The target is an acetyltransferase from Lactobacillus, and the chain shown may be only one domain of it. Enzymes of this family transfer an acetyl group from acetyl-CoA to another molecule.

Target sequence: MTKSELEKLEAGEWYQVDDPEVANRKLQAATLCQEFNSIPENEPAKQEAKAREIFGSASKNLIVHSRLNVDYGKNIHVGDNFLANYNLTVLDIAPVNIGNDVWIGPNTDIYTVNHPLIA

The starting design is a minibinder, a small single-chain protein.

Starting design: GPDDGPVPIDPRSQPEPVELERPGEELTLFLNRQPIADGEVRARAALVRRKGGVVDIAAASRTVPADDPEAIAEAVEDVVRRALEDVDAL

This is the structural model for those sequences.
């Protein structure tokens, strides 16, 4: 039962970034973000629903303002009462785990690194 | 309401964050004390832990009377401790 590279990514394990399934997942995440970023700010219920499609998991009372950009989305896990203000970018090539009651201010970048063999 | 909301993580609206060192990880503490209505202060802490490429973020808050400096100091210590415990549990 050998894990695929995409399964390794979702499990927070070492994976090959150039694997075709991983690359396709990144393109899918970009498409979901484009859809999110087209939702007007006066439609917060639609923003919430789309953000829940993007994140790997989210708990109650999720608020995400436009724009949102992520690498995969599936590595992002947020707890209760998460709020992200304008222009959050999360490069979730490794897991991002967020607990309860966290507010992210505008224009915030959160980046991770994949821990492959480093030259 | 906004005054009762979660702890913000916004470097531009806060004092300089504090970097803490633990072996094998980087830990950044965002700490805020905000006066709120009716003579109270809300102490807030957020911790960002970077460990092995993974990013973990936890927060805690506590409200105490503004005219009690010992309660304020205790609240700050409490929210930092709780945020650290929560980030370590992630």
């Amino acid at each position: 039962m050998t894990k695929s590279e995409l399964e390794k990514l979702e499990a927070g394990e070492w994976y090959q970034v150039d694997d075709p399934e991983v690359a396709n997942r990144k393109l899918q995440a970009a498409t979901l973000c484009q859809e999110f970023n087209s939702i007007p700010e006066n439609e917060p219920a639609k923003q919430e629903a789309k953000a829940r499609e993007i994140f790997g998991s989210a708990s109650k009372n999720l608020i995400v303002h436009s724009r949102l950009n992520v690498d995969y989305g599936k590595n992002i896990h947020v707890g209760d009462n998460f709020l992200a203000n304008y222009n959050l970018t999360v490069l979730d090539i490794a897991p991002v785990n967020i607990g309860n009651d966290v507010w992210i201010g505008p224009n915030t970048d959160i980046y991770t690194v994949n821990h492959p063999l480093i030259a | 309401g906004p005054d009762d909301g979660p702890v913000p993580i916004d470097p531009r609206s806060q004092p300089e964050p504090v970097e803490l060192e633990r072996p094998g990880e980087e830990l950044t503490l965002f700490l805020n004390r905000q006066p709120i209505a009716d003579g109270e202060v809300r102490a807030r802490a957020a911790l960002v832990r970077r460990k092995g490429g993974v990013v973990d973020i936890a927060a805690a808050s506590r409200t105490v009377p503004a005219d009690d400096p010992e309660a304020i100091a205790e609240a700050v210590e409490d929210v930092v401790r709780r945020a650290l415990e929560d980030v370590d549990a992630l």

Nothing here was measured at the bench: the structures and the verdicts on binding are all computed.

The starting design was modelled against a surface made of target strands and the loops between them, and it used two strands of its own as the main points of attachment. On the binder's first strand, V7 made backbone H-bonds with the target's D101 and W103, and I9 did the same with W103 and G105 while its side chain packed on I104. On the binder's fourth strand, V55 paired through its backbone with the target's P95 and N97, and I57 with N97 and G99. The side chain of V55 lay against I110 and T112, and that of I57 against I98 and V102.

Around these strands sat smaller contacts. The binder's P6 rested on W103, V54 on P95, D10 on G105, and L90, at the chain's end, on N97 and G99. The side chains of R12 and R50 formed H-bonds to the target backbone at P106 and Y111, and D56 formed one to N97. Binder residue D4 sat close to the target's D101, a pairing of like charges.

In each trial below, mutations were made to the best design so far, called the parent, and the result was compared with it.

## Trial 1: I57M, A58L, L90M

This trio is predicted to be deleterious, so the starting design stayed the parent. In the parent, I57 on the fourth strand packed on the target's I98 and V102. M57 kept the backbone H-bonds with N97 and G99 but packed on I98 and I110, giving up V102. A58 had only grazed V102, and L58 found no lasting contact. At the chain's end, L90 had covered N97 and G99, while M90 held neither. The lost hydrophobic contact may explain the result, though the trial cannot say which mutation mattered most.

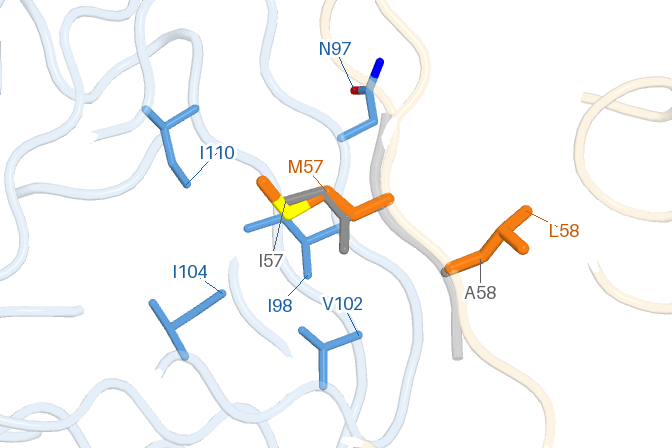
Close-up of I57M and A58L, with the old side chains in gray, the new ones in orange and the target's N97, I98, V102, I104 and I110 in blue. Throughout, dashed lines are the polar contacts of just the one model drawn; a bond that most other predictions lack is treated as absent in the text.

## Trial 2: G5I, P8L

Predicted affinity is higher with this pair, and the design carrying I5 and L8 became the parent. Position 5 lies in the loop before the first strand and had no steady target contact with either residue. Position 8 is on the first strand, where P8 had only brushed the target's W103. L8 touched W103, I104 and G105, all lightly. A larger hydrophobic side chain beside a tryptophan is a plausible source of the gain, but G5I was not tested apart from it.

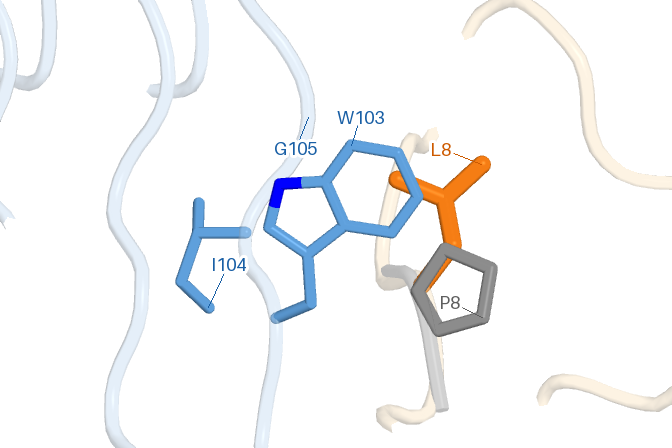
Close-up of P8L beside the target's W103, I104 and G105.

## Trial 3: D4I, V7N, I57T

These mutations together are predicted to be strongly deleterious, and the parent was kept. D4I removed the acidic side chain near the target's D101. V7N put a polar side chain on the first strand, at a residue whose backbone bonded with D101 and W103. I57T replaced a hydrophobic side chain that packed on I98 and V102 with a smaller, more polar one. The model did not settle on a reliable placement for this variant, so its new contacts cannot be read. Weakened hydrophobic packing at position 57 is one possible cause; the three changes remain entangled.

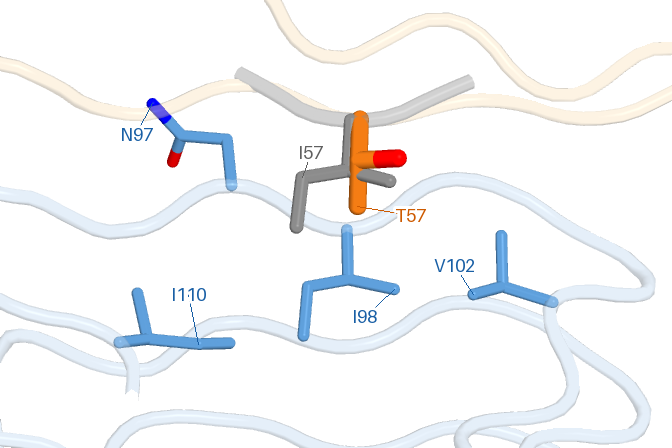
Close-up of I57T with the target's N97, I98, V102 and I110.

## Trial 4: L8F, R44H, G52A

The combination is predicted to be neutral, and the parent did not change. L8 had touched W103, I104 and G105 lightly, and F8 kept no steady contact with the target. R44, on the third strand, had skimmed W103; H44 did not. In a nearby loop, G52 had lightly touched the target's V113, whereas A52 brushed G12. The packing of the binder's D10 on G105 also disappeared. Losses like these might be expected to hurt, so the contacts do not explain the even result.

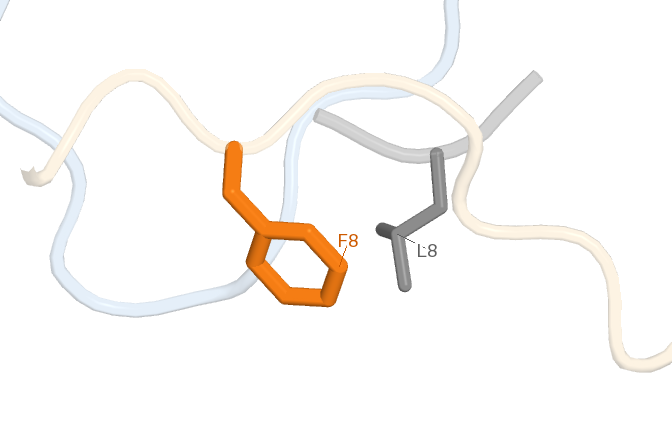
Close-up of L8F, with the old binder laid onto the new pose and no target residue close enough to be drawn.

## Trial 5: V54S, V80A

Neither a gain nor a loss is predicted here: the pair is neutral, and the parent carried on. V54 begins the binder's contact along the fourth strand, packing on the target's P95. S54, smaller and more polar, still packed there. V80 lies in the helix, away from the target, and A80 was equally remote. The preserved contact with P95 fits the outcome.

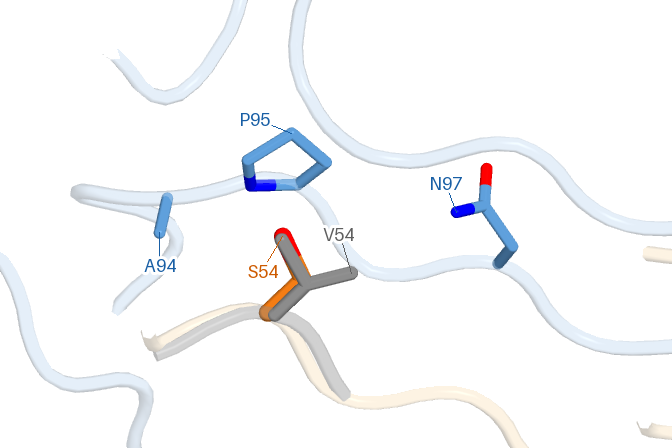
Close-up of V54S with the target's A94, P95 and N97.

## Trial 6: I9V, R44E, V54S

This set is predicted to be beneficial, and V9, E44 and S54 joined the parent. On the first strand, V9 kept the backbone H-bonds with W103 and G105 but lost the packing of the longer I9 on I104. R44 had lightly touched W103, and E44 had no steady contact. S54 held its place on P95. Elsewhere, the binder's V55 now packed on the target's I110. That extra hydrophobic contact may contribute, but no single mutation can be credited. V54S had looked neutral alongside V80A, which makes it a less obvious source of the gain.

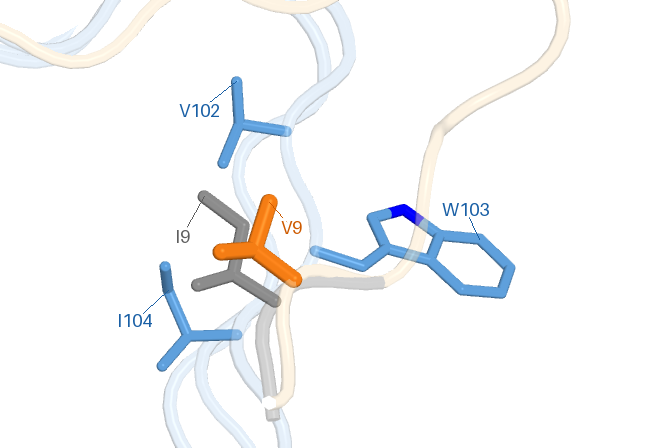
Close-up of I9V with the target's V102, W103 and I104.

## Trial 7: T28D, I72V

Predicted affinity is essentially unchanged, so this pair was not carried forward. T28 is on the binder's second strand and I72 in its helix. Neither touched the target before the change, and neither D28 nor V72 did afterward. With both sites away from the interface, a neutral result is unsurprising.

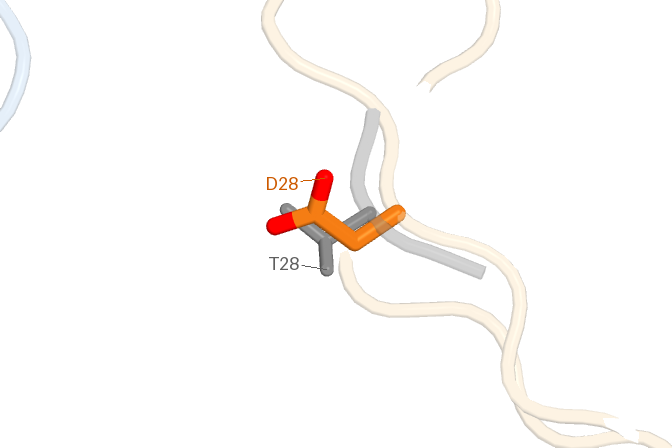
Close-up of T28D, with no target residue close enough to be drawn.

## Trial 8: E19P, F30W, A37P

The three mutations are expected to hurt, and the parent was retained. E19 lies in a loop, while F30 and A37 are on the second strand. None of them contacted the target, and nor did P19, W30 or P37. The binder's P11 even gained packing on the target's T108. The interface contacts therefore do not account for the loss. Proline is a poor fit for many strand positions, so A37P may have disturbed the binder itself, but that is only an inference.

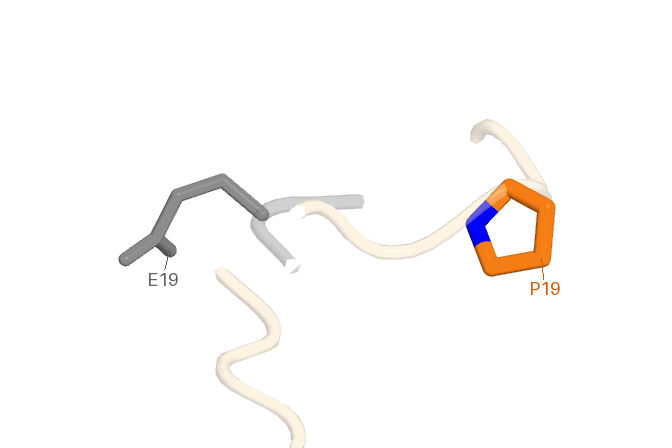
Close-up of E19P, with the old binder laid onto the new pose and no target residue close enough to be drawn.

## Trial 9: L8G, I57D

A large drop in predicted affinity followed from this pair, and the parent stood. L8 now packed firmly on the target's W103, and L8G removed that side chain entirely. I57D placed a negative charge where isoleucine had packed on I98 and V102. The variant had no trustworthy modelled placement, so no replacement contacts can be described. Charge in a hydrophobic patch and the loss of the leucine are both plausible causes, and the trial does not separate them.

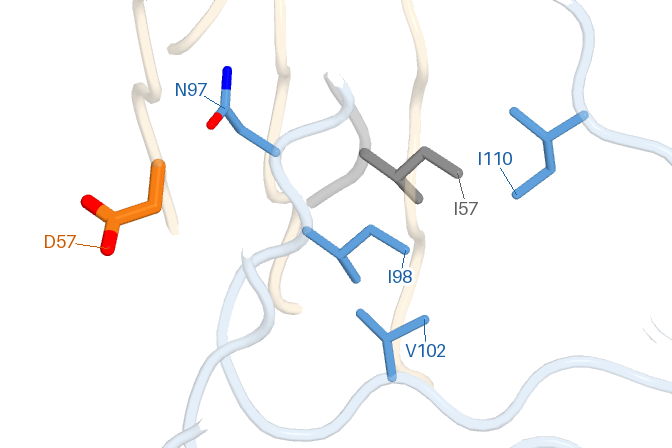
Close-up of I57D, with the variant laid onto the earlier design's pose and the target's N97, I98, V102 and I110 drawn.

## Trial 10: V7S, L8I

Changing these neighbors is predicted to be strongly deleterious, and the parent remained in place. V7 had bonded through its backbone with D101 and W103. S7 lost those H-bonds and only brushed W103 and G105. L8 had packed on W103, but I8 merely touched it. Loss of the strand's backbone pairing probably weighed heavily. Because both residues changed, the result does not show that isoleucine alone is unsuitable at position 8.

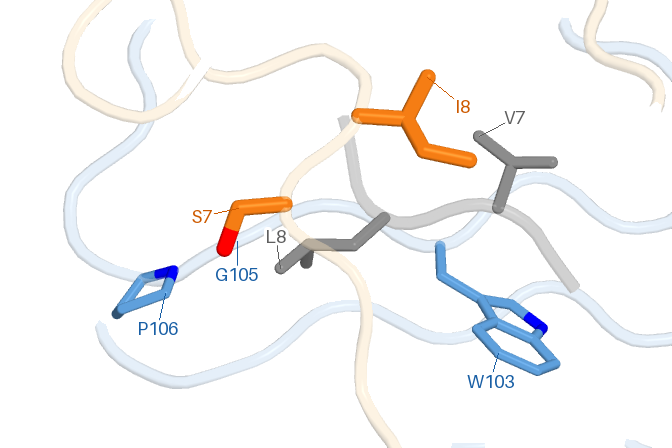
Close-up of V7S and L8I, with the old binder laid onto the new pose and the target's W103, G105 and P106 drawn.

## Trial 11: P6Q, V7S, L90G

For this trio, the prediction is again strongly deleterious, and the parent was unchanged. The binder shifted on the target. P6 had packed on D101 and W103, while Q6 lightly touched P106, N107 and T108. S7 made a backbone H-bond with G105 in place of those with D101 and W103. L90 had covered N97, I98 and G99; G90 only grazed N97.

The shift cost L8 its packing on W103, V9 its backbone bond with G105 and D10 its packing on G105. In return, D4 bonded through its backbone with D109 and packed on Y111, and A59 packed on V102. These gains evidently did not compensate in the prediction. Losing hydrophobic side chains at both ends of the interface may have loosened the original placement.

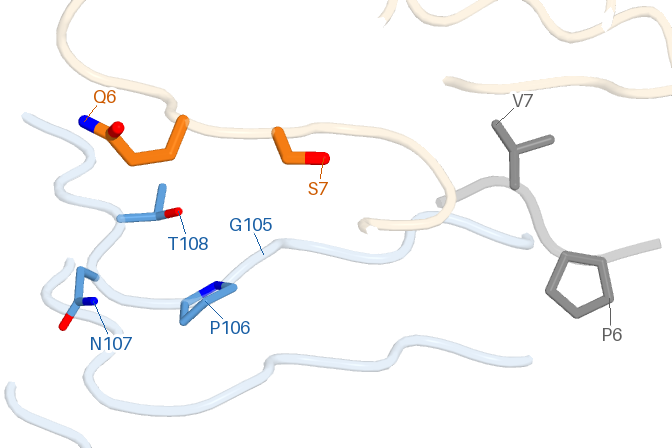
Close-up of P6Q and V7S, with the old binder laid onto the new pose and the target's G105, P106, N107 and T108 drawn.

## Trial 12: L8M, R50L, A59T

Together these are predicted to be deleterious, and the parent was kept. M8 still packed on W103, as L8 had. R50, on the third strand, had made a side-chain H-bond to the backbone of Y111, which L50 could not replace. A59 had lightly touched N100 and V102; T59 packed on V102 and formed an H-bond to the backbone of D101. The lost arginine bond is the clearest deficit and may outweigh the threonine's gain, though the mutations were not tested separately.

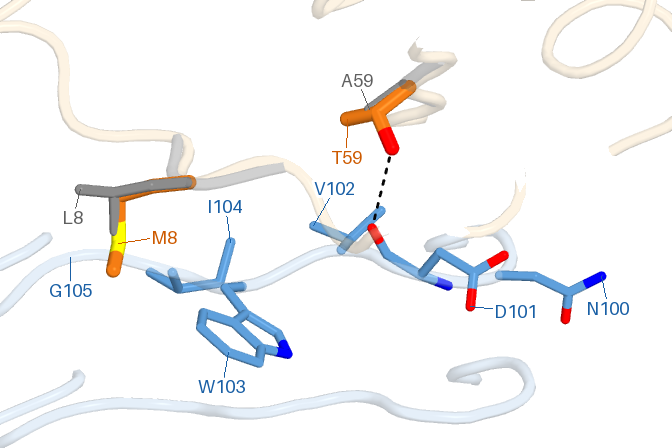
Close-up of L8M and A59T with the target's N100, D101, V102, W103, I104 and G105.

## Trial 13: V9Y, G53R, S54L

This combination is expected to hurt badly, so it was set aside. V9 had paired with W103 and G105 through its backbone, but Y9 only brushed G105. G53, in the loop before the fourth strand, lost its backbone H-bond with V113 when it became R53, which packed on I93. L54 still packed on P95, and V55 lost its packing on I110. The much larger side chains at 9 and 53 may have crowded the strand pairing, but their effects cannot be divided.

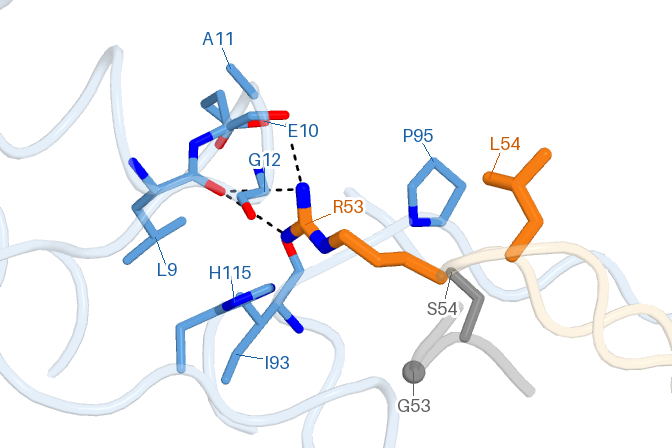
Close-up of G53R and S54L with the target's L9, E10, A11, G12, I93, P95 and H115.

## Trial 14: L8Y, R12K

The pair is predicted to be neutral, leaving the parent as it was. Y8 kept the packing on W103, added I104 and G105, and formed a side-chain H-bond to the target's N85. R12, in the loop after the first strand, had bonded to the backbone of P106 and N107, whereas K12 bonded only to N107. The richer contacts at position 8 may have been balanced by the thinner ones at position 12, or may simply have added little.

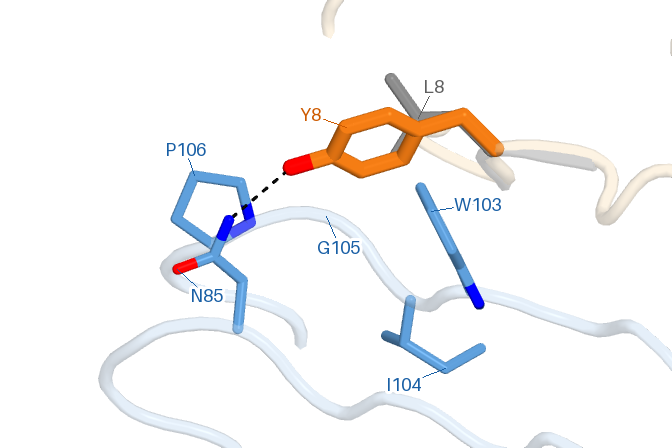
Close-up of L8Y with the target's N85, W103, I104, G105 and P106.

## Trial 15: I5G, Q14M, A73E

Predicted affinity is higher for this set, and the design with G5, M14 and E73 became the parent. I5G restored the glycine of the starting design, and position 5 lightly touched D101 both before and after. Q14 in a loop and A73 in the helix had no steady target contact, and neither did their replacements. P6 lost its packing on D101. Nothing in the contacts explains the improvement, and its source among the three is unknown.

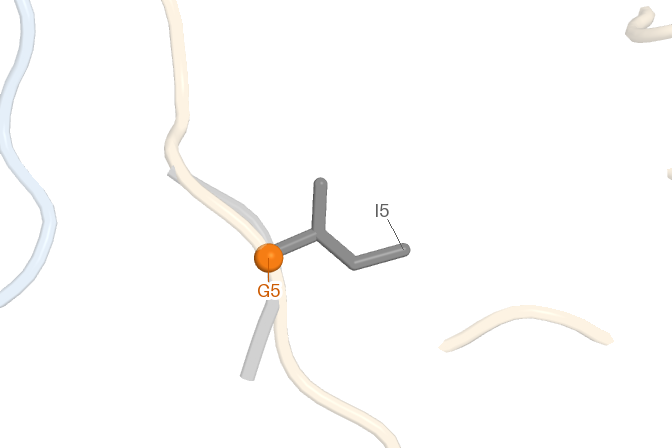
Close-up of I5G, with no target residue close enough to be drawn.

## Trial 16: G5K, V9L, V55Y

These mutations are predicted to be deleterious, and the parent held. K5 touched D101 only lightly, just as G5 had. L9 preserved the backbone H-bonds with W103 and G105. Y55 likewise kept its backbone bonds with P95 and N97 and its packing on I110, but lost T112. Nearby, G53 lost its backbone bond with V113. The bulk of tyrosine at 55 may have disturbed this edge of the interface, although the other mutations could have contributed.

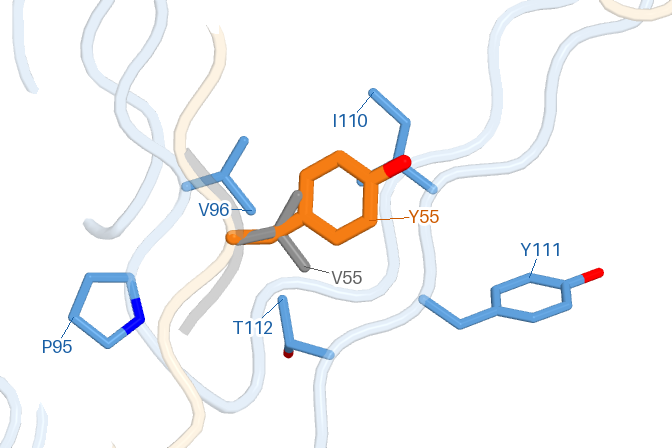
Close-up of V55Y with the target's P95, V96, I110, Y111 and T112.

## Trial 17: E16D, N32L, L47I

No meaningful change is predicted: the set is neutral, and the parent was untouched. E16 sits in a loop, N32 on the second strand and L47 on the third. None had a steady contact with the target, and D16, L32 and I47 made none either. Their distance from the interface agrees with the outcome.

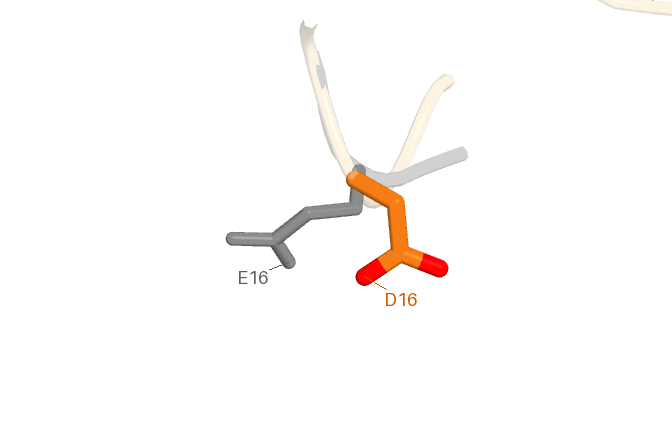
Close-up of E16D, with no target residue close enough to be drawn.

## Trial 18: V18I, N32L, I72V

This trio, too, is predicted to be neutral, and the parent stayed. V18 is in a loop, N32 on the second strand and I72 in the helix. All were away from the target before and after mutation. N32L and I72V had each appeared in an earlier neutral combination, so the results are consistent.

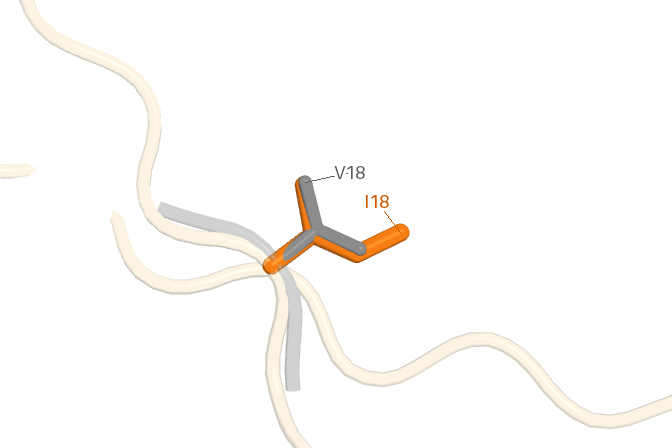
Close-up of V18I, with no target residue close enough to be drawn.

## Trial 19: R12D, S54G, D56K

Predicted affinity is lower with these mutations, and the parent was not replaced. R12 had made a side-chain H-bond to the backbone of P106, but D12 held no steady contact. S54 had packed on P95, while G54 only touched A94 and P95. D56 had an H-bond to N97 that K56 reduced to a light touch. Reversing the charge at 12 and 56 probably removed useful polar contacts, though the shares of the three mutations are unresolved.

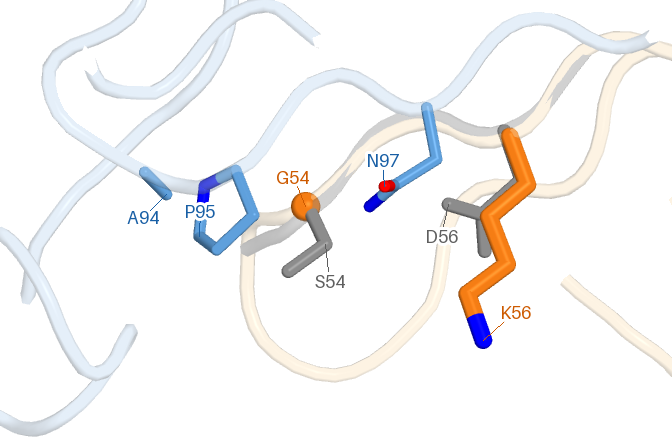
Close-up of S54G and D56K with the target's A94, P95 and N97.

## The best design and what this target wants

The best design was the parent that came out of trial 15. It differs from the start by P8L, I9V, Q14M, R44E, V54S and A73E, and its predicted affinity is far higher.

Final design: GPDDGPVLVDPRSMPEPVELERPGEELTLFLNRQPIADGEVRAEAALVRRKGGSVDIAAASRTVPADDPEAIEEAVEDVVRRALEDVDAL

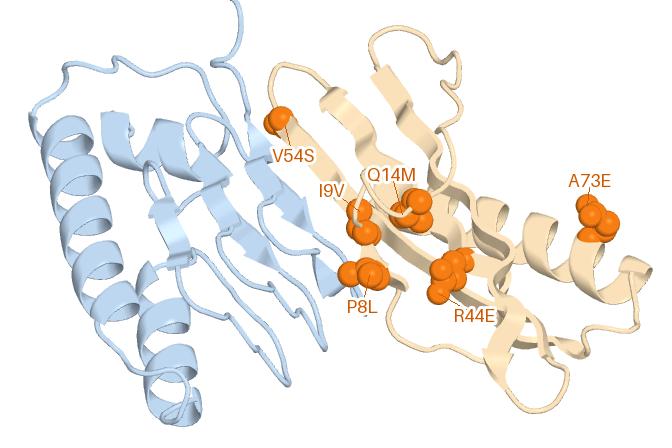
The whole final complex, with the target in pale blue, the binder in pale orange and the side chains that differ from the start as orange spheres.

The predictions favor a binder that lays two strands along this target and keeps their backbone H-bonds intact. On the first strand, V7 pairs with the target's D101 and W103, and every combination that replaced it with a polar residue was strongly deleterious. Position 9 is best served by a compact hydrophobic residue: valine belongs to the best design, while combinations with leucine or tyrosine did worse.

Position 8 favors a side chain that can lie on W103. Leucine arrived with a gain, and phenylalanine and tyrosine appeared in neutral sets. Glycine, isoleucine and methionine appeared only in losing combinations, so their own effects remain uncertain.

On the fourth strand, I57 looks like the hydrophobic anchor against I98 and V102. Methionine, threonine and aspartate all accompanied losses there, the last two large. V55 serves well beside I110 and T112, and tyrosine came with a loss. Position 54 accepted valine or serine against P95, but leucine and glycine appeared in poorer sets. At the chain's end, L90 is favored over methionine or glycine, again without an isolated test.

Polar contacts frame this core. The predictions favor arginine at 50, arginine or probably lysine at 12, and aspartate at 56. Glycine at 53 retains a backbone bond with V113 that arginine lost.

Away from the interface, the conservative changes tried were mostly neutral, yet the set with two prolines was not. The best design also gained from a set whose contacts explain nothing, so remote positions deserve testing too. The main things to avoid are polar or charged residues at 7 and 57, oversized ones at 9 and 55, and the loss of the polar side chains at 12, 50 and 56.